The target is 50S ribosomal protein L9 from Mycoplasmatota, possibly a single domain of it: MKKLKSEIDGKKVTLGIQIGQDGKLFGAVTTKQIVEAFEQVHHILIDKKKVELSSDINSVGIYTATVQLHKDIKAQFEVHIIEK

The starting binder is an antibody Fv: VH: EVQLQESGPSLVKPSQTLSLTCSVTGDSISAKEASWIRKFPGNKLEYMGYIIANGSTYYHPSLKSRISITRDTSKNQHYLQLSSVTTEDTATYYCANVFLQYWGEGTLVTVSA VL: DIVLTQSPATLSVTPGDSVSLSCRASQSVNDYLHWYQQKSHESPRLLIKYASTLHSGIPSRFSGSGSGTDFTLSINSVETEDFGMYFCQQSYDKPYTFGGGTKLEIK

Modelled complex:
Amino acid sequence: MKKLKSEIDGKKVTLGIQIGQDGKLFGAVTTKQIVEAFEQVHHILIDKKKVELSSDINSVGIYTATVQLHKDIKAQFEVHIIEK
Amino acid sequence: EVQLQESGPSLVKPSQTLSLTCSVTGDSISAKEASWIRKFPGNKLEYMGYIIANGSTYYHPSLKSRISITRDTSKNQHYLQLSSVTTEDTATYYCANVFLQYWGEGTLVTVSA
Amino acid sequence: DIVLTQSPATLSVTPGDSVSLSCRASQSVNDYLHWYQQKSHESPRLLIKYASTLHSGIPSRFSGSGSGTDFTLSINSVETEDFGMYFCQQSYDKPYTFGGGTKLEIK
Repeated sequence: MKKLKSEIDGKKVTLGIQIGQDGKLFGAVTTKQIVEAFEQVHHILIDKKKVELSSDINSVGIYTATVQLHKDIKAQFEVHIIEK
Repeated sequence: EVQLQESGPSLVKPSQTLSLTCSVTGDSISAKEASWIRKFPGNKLEYMGYIIANGSTYYHPSLKSRISITRDTSKNQHYLQLSSVTTEDTATYYCANVFLQYWGEGTLVTVSA
Repeated sequence: DIVLTQSPATLSVTPGDSVSLSCRASQSVNDYLHWYQQKSHESPRLLIKYASTLHSGIPSRFSGSGSGTDFTLSINSVETEDFGMYFCQQSYDKPYTFGGGTKLEIK
């Protein structure tokens, strides 16, 4: 688990999201989408049920996700939400 | 409409700490995230780092021991501190959003004895 | 670190000419490559994001192409206001890096 933590820490994943007329995200960004994108880019399987976001994602920006790998072991990566 | 403006001293002596302020107007969400970039003489640009809404920071590895990026969300300001400066830190300093879509006007900082 | 190499270093043209500026990455950056213009005494201005997407408010004579390691900024019919520096920048992997720039100048 400490090895897996070092492989996740400091990594990022980027999701391109549509913006509505009021400048807010068009649709929700789910932990499922985040974990799937992370696996596609980094080839690391993460249980979406073990992921906690720094805040609700409702606008473009950079957020953090915390992965509970073990009782006393957490990893953290960035989630970049961009307009595409 | 978001506007960013850098401020601080234009002359800093070697070994001192360079301190700059970025003031944000027009959007309170933009006041929670910001990045700092500098342009050296000779047109070399460096992405120095950023701070995001939850207060987490990222720093360029070559600067990690000397750089601090902070903010005061009540004042809509971001701050850059770069310690132990040398003449090689002479550059124009910019603040921008983290995706570099809008930039401040820039401020030239000269490091000289 | 991902090195971005821009060529040519200087490009001298007459208004009305069409030009292409090259940016080459030392490893793949997929489409996370952006183009900026910087005129004398101004801050950088985003022109093209994600290789080929024209940024809001940028004239349509600017276009971008490429993916992976080889990217091109094209300016169709250069106008006098287009002279200045052009930089590419990658946001694929940290540290984010810029190219050394191409100076577009009047012949």

Residues are numbered sequentially along each chain. Binder residues carry the label VH or VL, and unlabelled residues belong to the target. The site lies mainly on the target's strands. At the start, VH covers G61, I62 and I82 and hydrogen-bonds to T64 and E78, while VL meets K12, T14, E78, I82 and K84. All structures and changes in binding described here are computed predictions, with no measurement to confirm them.

The first mutant combines VH N54->S with VL D31->T and is predicted to destabilize the complex. VH N54 hydrogen-bonds to T64 and rests against target S54, whereas the shorter serine hardly reaches either. The neutral threonine gives up the salt bridge from VL D31 to K84. Either loss could be responsible, and the starting design is retained.

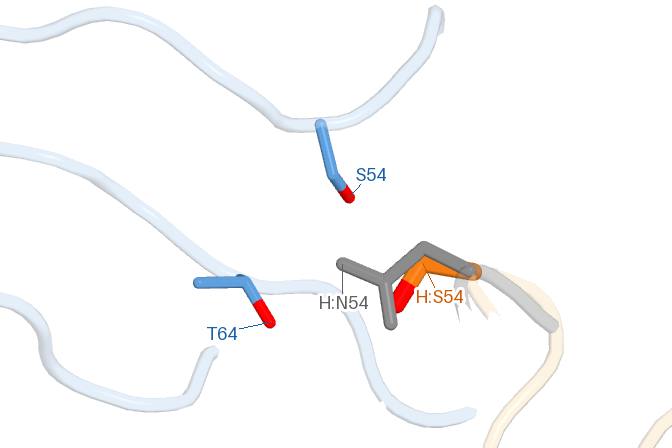
VH N54->S beside target S54 and T64, with the old side chain in gray, the new one in orange and target residues in blue. These views use one predicted model apiece and draw its polar contacts as dashes; the text counts only contacts that most of the models share.

With VL Y32->E and VL K94->Y, predicted stability is essentially unchanged. VL E32 exchanges packing on T14 for a salt bridge to K12, while VL Y94 replaces a salt bridge to E78 with a hydrogen bond and packing. VH I29 gains contact with S59, but VH Y50 stops packing on I62 and E78. Gains and losses may cancel, and neither replacement is kept.

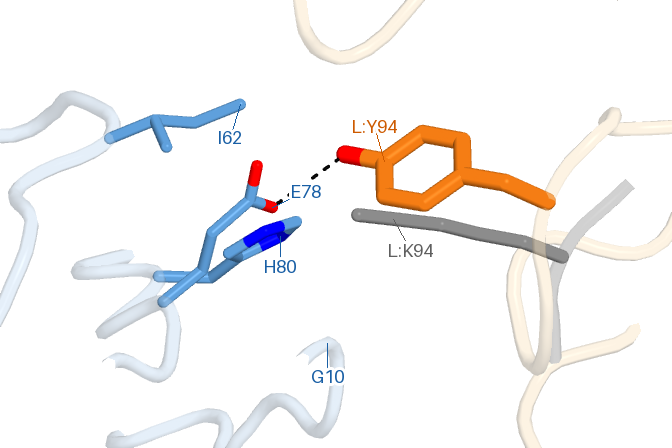
VL K94->Y with target G10, I62, E78 and H80.

The single replacement VL Y50->S is predicted to stabilize the complex. The tyrosine lies against I82 and K84, while the serine only grazes I82, and VH N54 loses its contacts too. However, VL N30 now meets V41, and VL Y32 reaches K12 and V13. Removing the bulky ring may let neighbouring VL loops settle closer. This mutant becomes the best design so far.

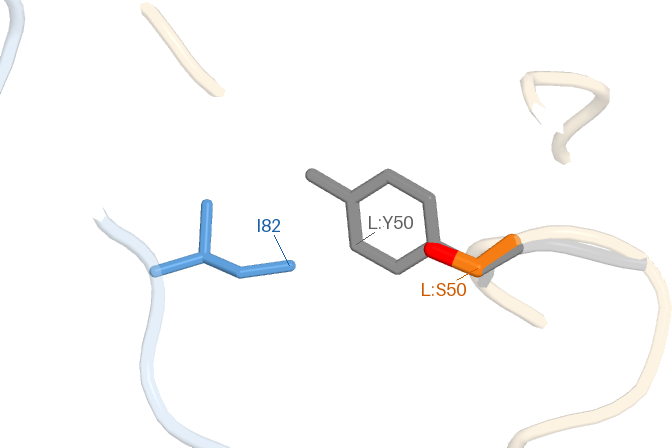
VL Y50->S near target I82, with the old binder laid onto the new pose.

On that background, VH Y50->F is predicted to destabilize the complex strongly and is discarded. Phenylalanine lacks the hydroxyl that hydrogen-bonds to E78, and the ring's packing on I62 and E78 also fades. The hydroxyl probably both satisfies the carboxylate and holds the ring in place.

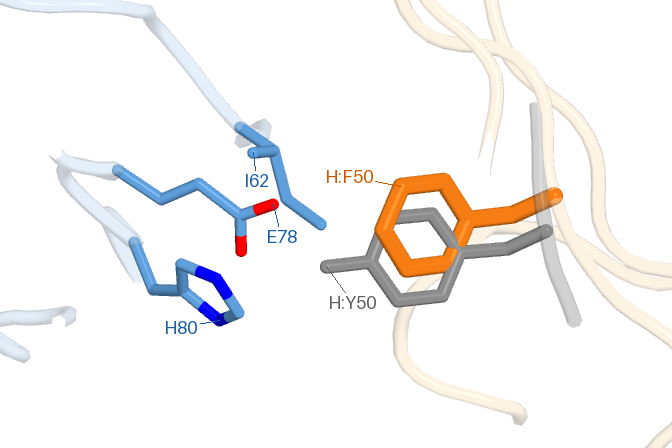
VH Y50->F with target I62, E78 and H80.

VL Y92->N lowers predicted stability and is not kept. The tyrosine covers V41 and H42 on the target's helix, but the small, polar asparagine merely brushes K12. The recently gained contacts of VL N30 and VL Y32 disappear, although VH N54 recovers its bond to T64. A broad ring seems to help seat VL here.

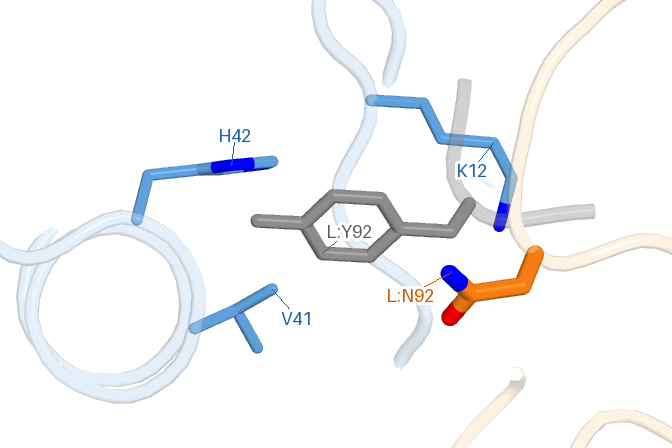
VL Y92->N with target K12, V41 and H42.

Pairing VH F99->N with VL Y32->D is predicted to destabilize the complex greatly, and the pair is dropped. VH F99 had packed on G61, I62, H80, I81 and I82, while VL Y32 had touched K12, V13, T14 and V41 and bonded to the T14 backbone. The mutant cannot be placed reliably, so its contacts are unknown. Exchanging two rings for small polar groups plausibly removes too much packing.

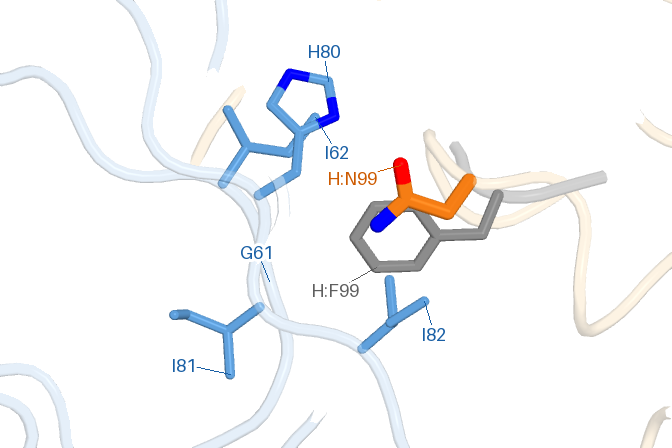
VH F99->N with target G61, I62, H80, I81 and I82.

VL Y32->I together with VL Y96->D is predicted to stabilize the complex. The isoleucine trades the tyrosine's wider contacts for packing on T14 and I82, and the aspartate forms a salt bridge to K12, which VL Y96 had scarcely touched. The binder shifts: VH I52 gains E78, VH N54 bonds to T64 and VL N30 to Q40, while VH E33 loses its hold on G61 and I62, and VH Y50 leaves I62. Both new side chains suit their partners chemically, but their contributions cannot be separated. Both join VL S50 in the best design so far.

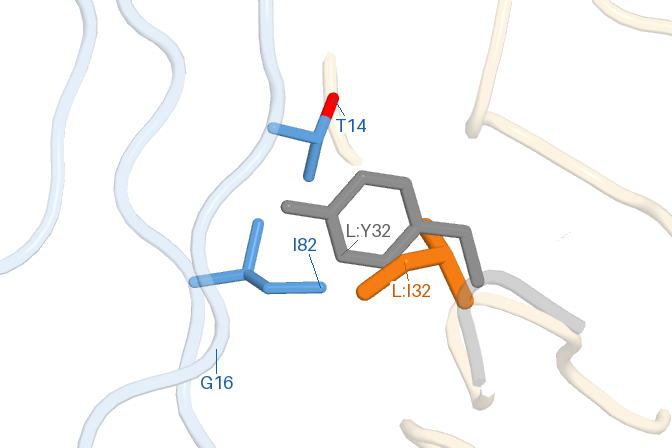
VL Y32->I with target T14, G16 and I82, the old binder being laid onto the new pose.

For VH I52->N with VL D31->W, the prediction is a large destabilization, so neither is adopted. Asparagine gives up most of the isoleucine's packing on I62 and E78. Tryptophan spreads over L15, G16, I82 and K84, but sacrifices the K84 salt bridge, and VL I32 leaves I82. The added surface apparently cannot make up for these losses.

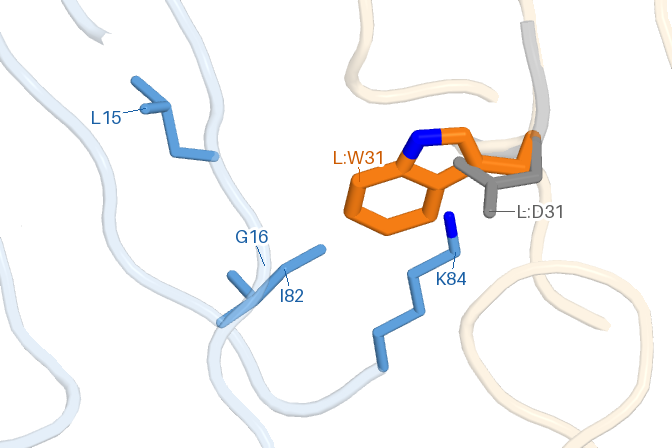
VL D31->W with target L15, G16, I82 and K84.

VH E33->Y is predicted to destabilize the complex markedly and is set aside. Both side chains make only marginal contact with I62, so the local contacts do not explain the result. The effect may be indirect, since VH N54 loses T64 and VH F99 loses H80 and I81.

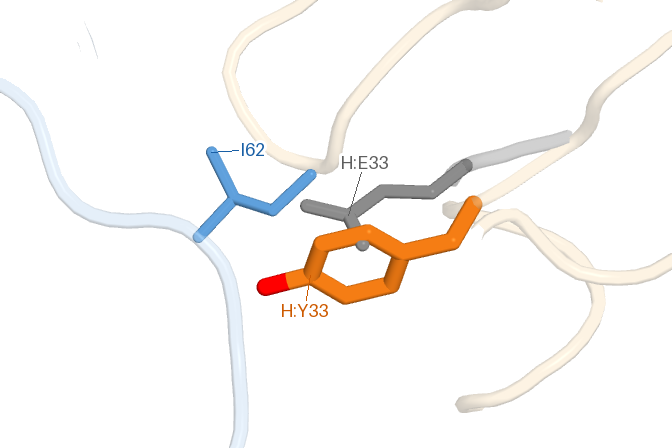
VH E33->Y beside target I62.

The mutant carrying VL I32->G and VL Y92->F is predicted to be less stable and is not taken forward. Phenylalanine preserves the packing on V41, but glycine has no side chain to offer T14 and I82. VH E33 and VH Y50 regain their earlier contacts around I62, while the VL N30 bond to Q40 and the VL D31 bridge to K84 break. The contacts point toward the glycine, although neither replacement is tested alone.

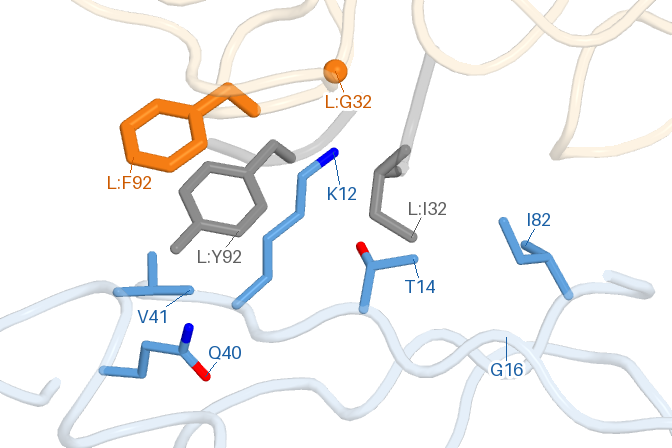
VL Y92->F and VL I32->G with target K12, T14, G16, Q40, V41 and I82.

A large predicted destabilization follows VH Y50->H with VL D93->W, and the best design so far stands. Histidine keeps the hydrogen bond to E78 but not the packing against it. Tryptophan adds H42 to the aspartate's contact with V41, yet VH I52 loses E78 and VH F99 loses H80 and I81. Extra contact with the helix seems a poor exchange for packing on the strand.

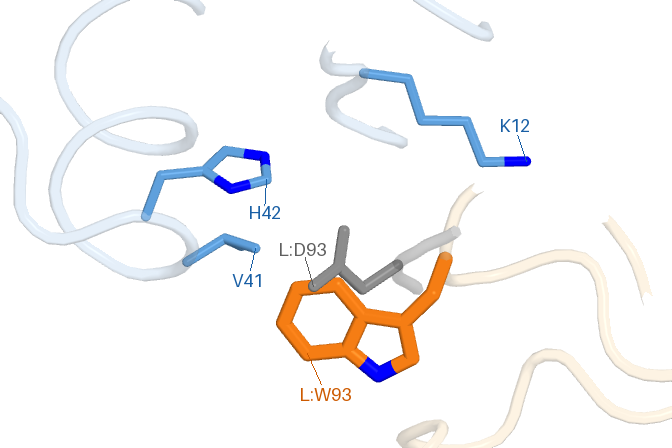
VL D93->W with target K12, V41 and H42.

When VH Y50->H is instead paired with VL K94->D, the complex is again predicted to be strongly destabilized, and the mutant is rejected. Histidine once more retains only the hydrogen bond. VL D94 gains a salt bridge to K12 but forfeits the lysine's bridge to E78 and its bond to the G10 backbone, and it places a negative charge near that glutamate. The shared histidine is a suspect in both mutants, though never isolated.

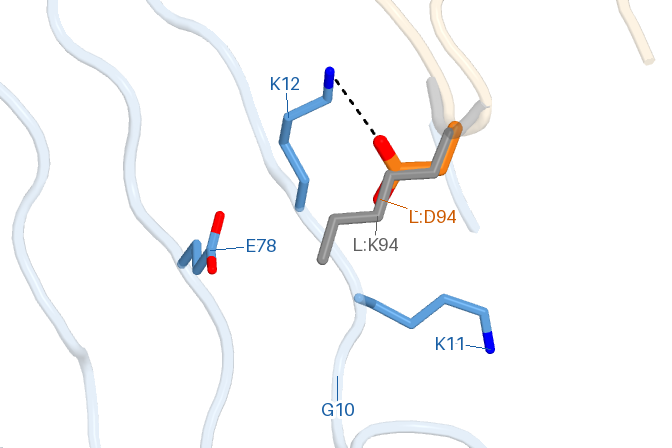
VL K94->D with target G10, K11, K12 and E78.

Together, VL I32->V and VL D93->N are predicted to destabilize the complex considerably, and neither is retained. Valine makes no lasting contact where isoleucine met T14 and I82, and asparagine leaves V41, just skimming K11 and H42. The bonds to Q40 and T64 are lost as VH E33 and VH Y50 return to I62, suggesting that even conservative replacements can reseat the binder.

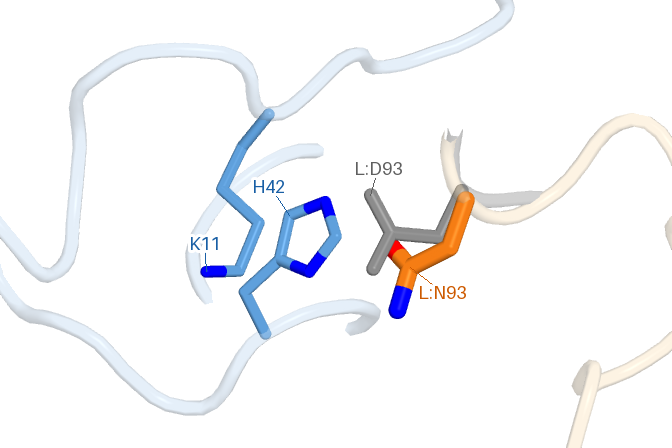
VL D93->N with target K11 and H42, the old binder being laid onto the new pose.

VL I32->K alone brings a steep fall in predicted stability and is discarded. No dependable pose emerges. Lysine presumably fits poorly where isoleucine packed on T14 and I82, and its charge could be repelled by K12 and K84.

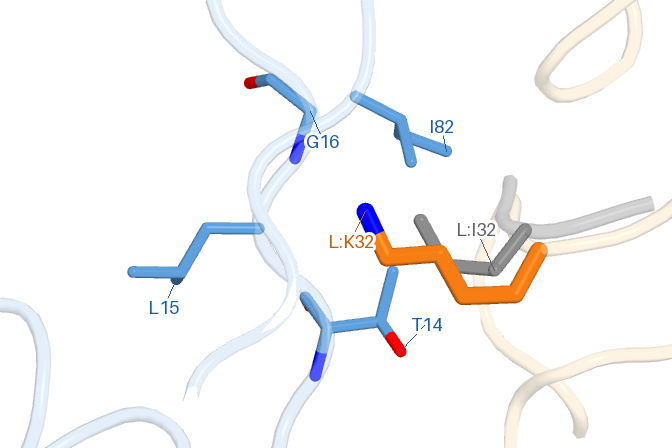
VL I32->K with target T14, L15, G16 and I82, the mutant being laid onto the earlier design's pose.

By itself, VL I32->V is predicted to destabilize the complex strongly, so isoleucine stays. One carbon shorter, valine loses I82 and only grazes T14, and the VH N54 bond to T64 also goes. This replacement could therefore account for the earlier result with VL D93->N. Reach appears to matter, but size is not the whole explanation, since the glycine-containing mutant suffers less.

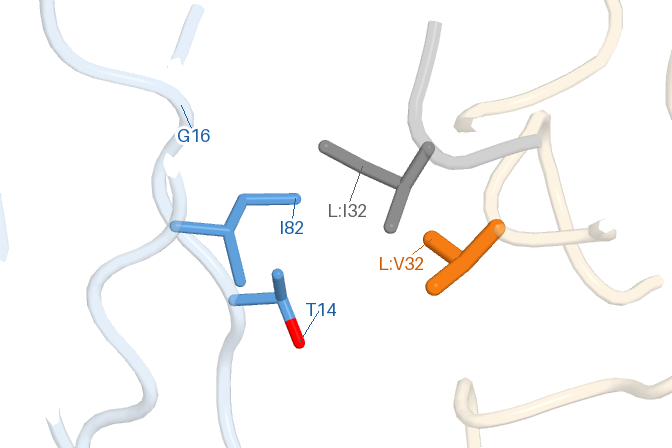
VL I32->V with target T14, G16 and I82.

VH F99->W is predicted to destabilize the complex and is not kept. Tryptophan retains G61 and I62 but loses H80, I81 and I82. The larger ring probably cannot lie against both strands as phenylalanine does.

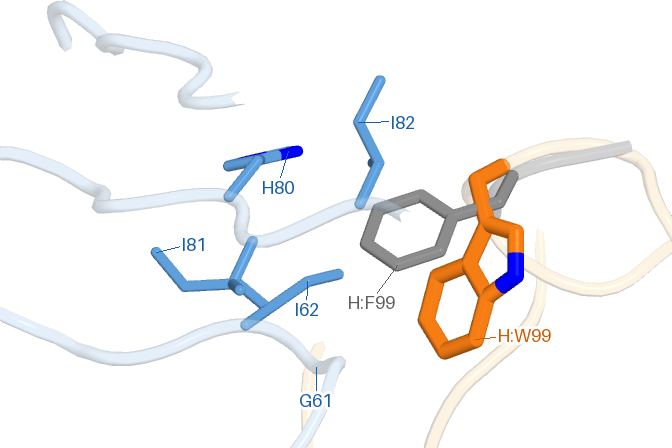
VH F99->W with target G61, I62, H80, I81 and I82.

The best design overall carries VL Y32->I, VL Y50->S and VL Y96->D. It has a confidently modelled interface and is predicted to form a much more stable complex than the starting Fv.

Its sequence is: VH: EVQLQESGPSLVKPSQTLSLTCSVTGDSISAKEASWIRKFPGNKLEYMGYIIANGSTYYHPSLKSRISITRDTSKNQHYLQLSSVTTEDTATYYCANVFLQYWGEGTLVTVSA VL: DIVLTQSPATLSVTPGDSVSLSCRASQSVNDILHWYQQKSHESPRLLIKSASTLHSGIPSRFSGSGSGTDFTLSINSVETEDFGMYFCQQSYDKPDTFGGGTKLEIK

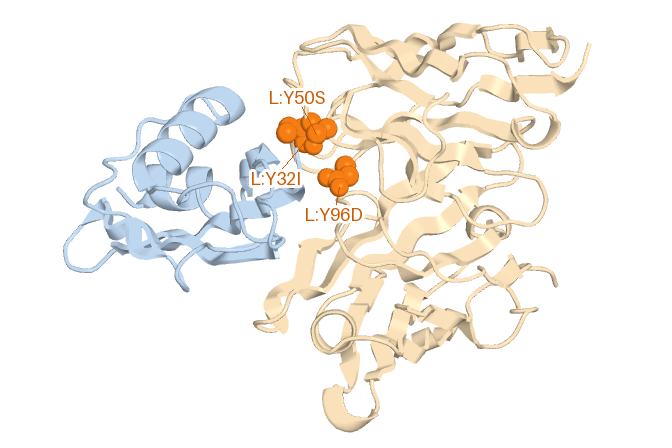
The final complex, with the target in pale blue, the binder in pale orange and side chains that differ from the start as orange spheres.

Against this target, the predictions favor closely fitted hydrophobic side chains on the strands: phenylalanine at VH 99 across G61, I62 and H80 to I82, VH I52 and VH V98 on I62, and isoleucine at VL 32 on T14 and I82. A ring at VL 92 covers V41, and tyrosine at VH 50 offers E78 both packing and a hydrogen bond. Around this core, the favored design matches charges, pairing VL D96 with K12, VL D31 with K84, VL K94 with E78 and framework VL K49 with E83, although these pairs are not tested individually. A small residue is preferred at VL 50, where serine bonds to the E83 backbone in the final model.

The predictions argue against losing the VH 50 hydroxyl, shrinking VL 92 to asparagine, putting valine or lysine at VL 32, and adding bulk at VH 33 or VH 99. They also give no support to new tryptophan contacts at the edge of the site when these come with a loss of central packing.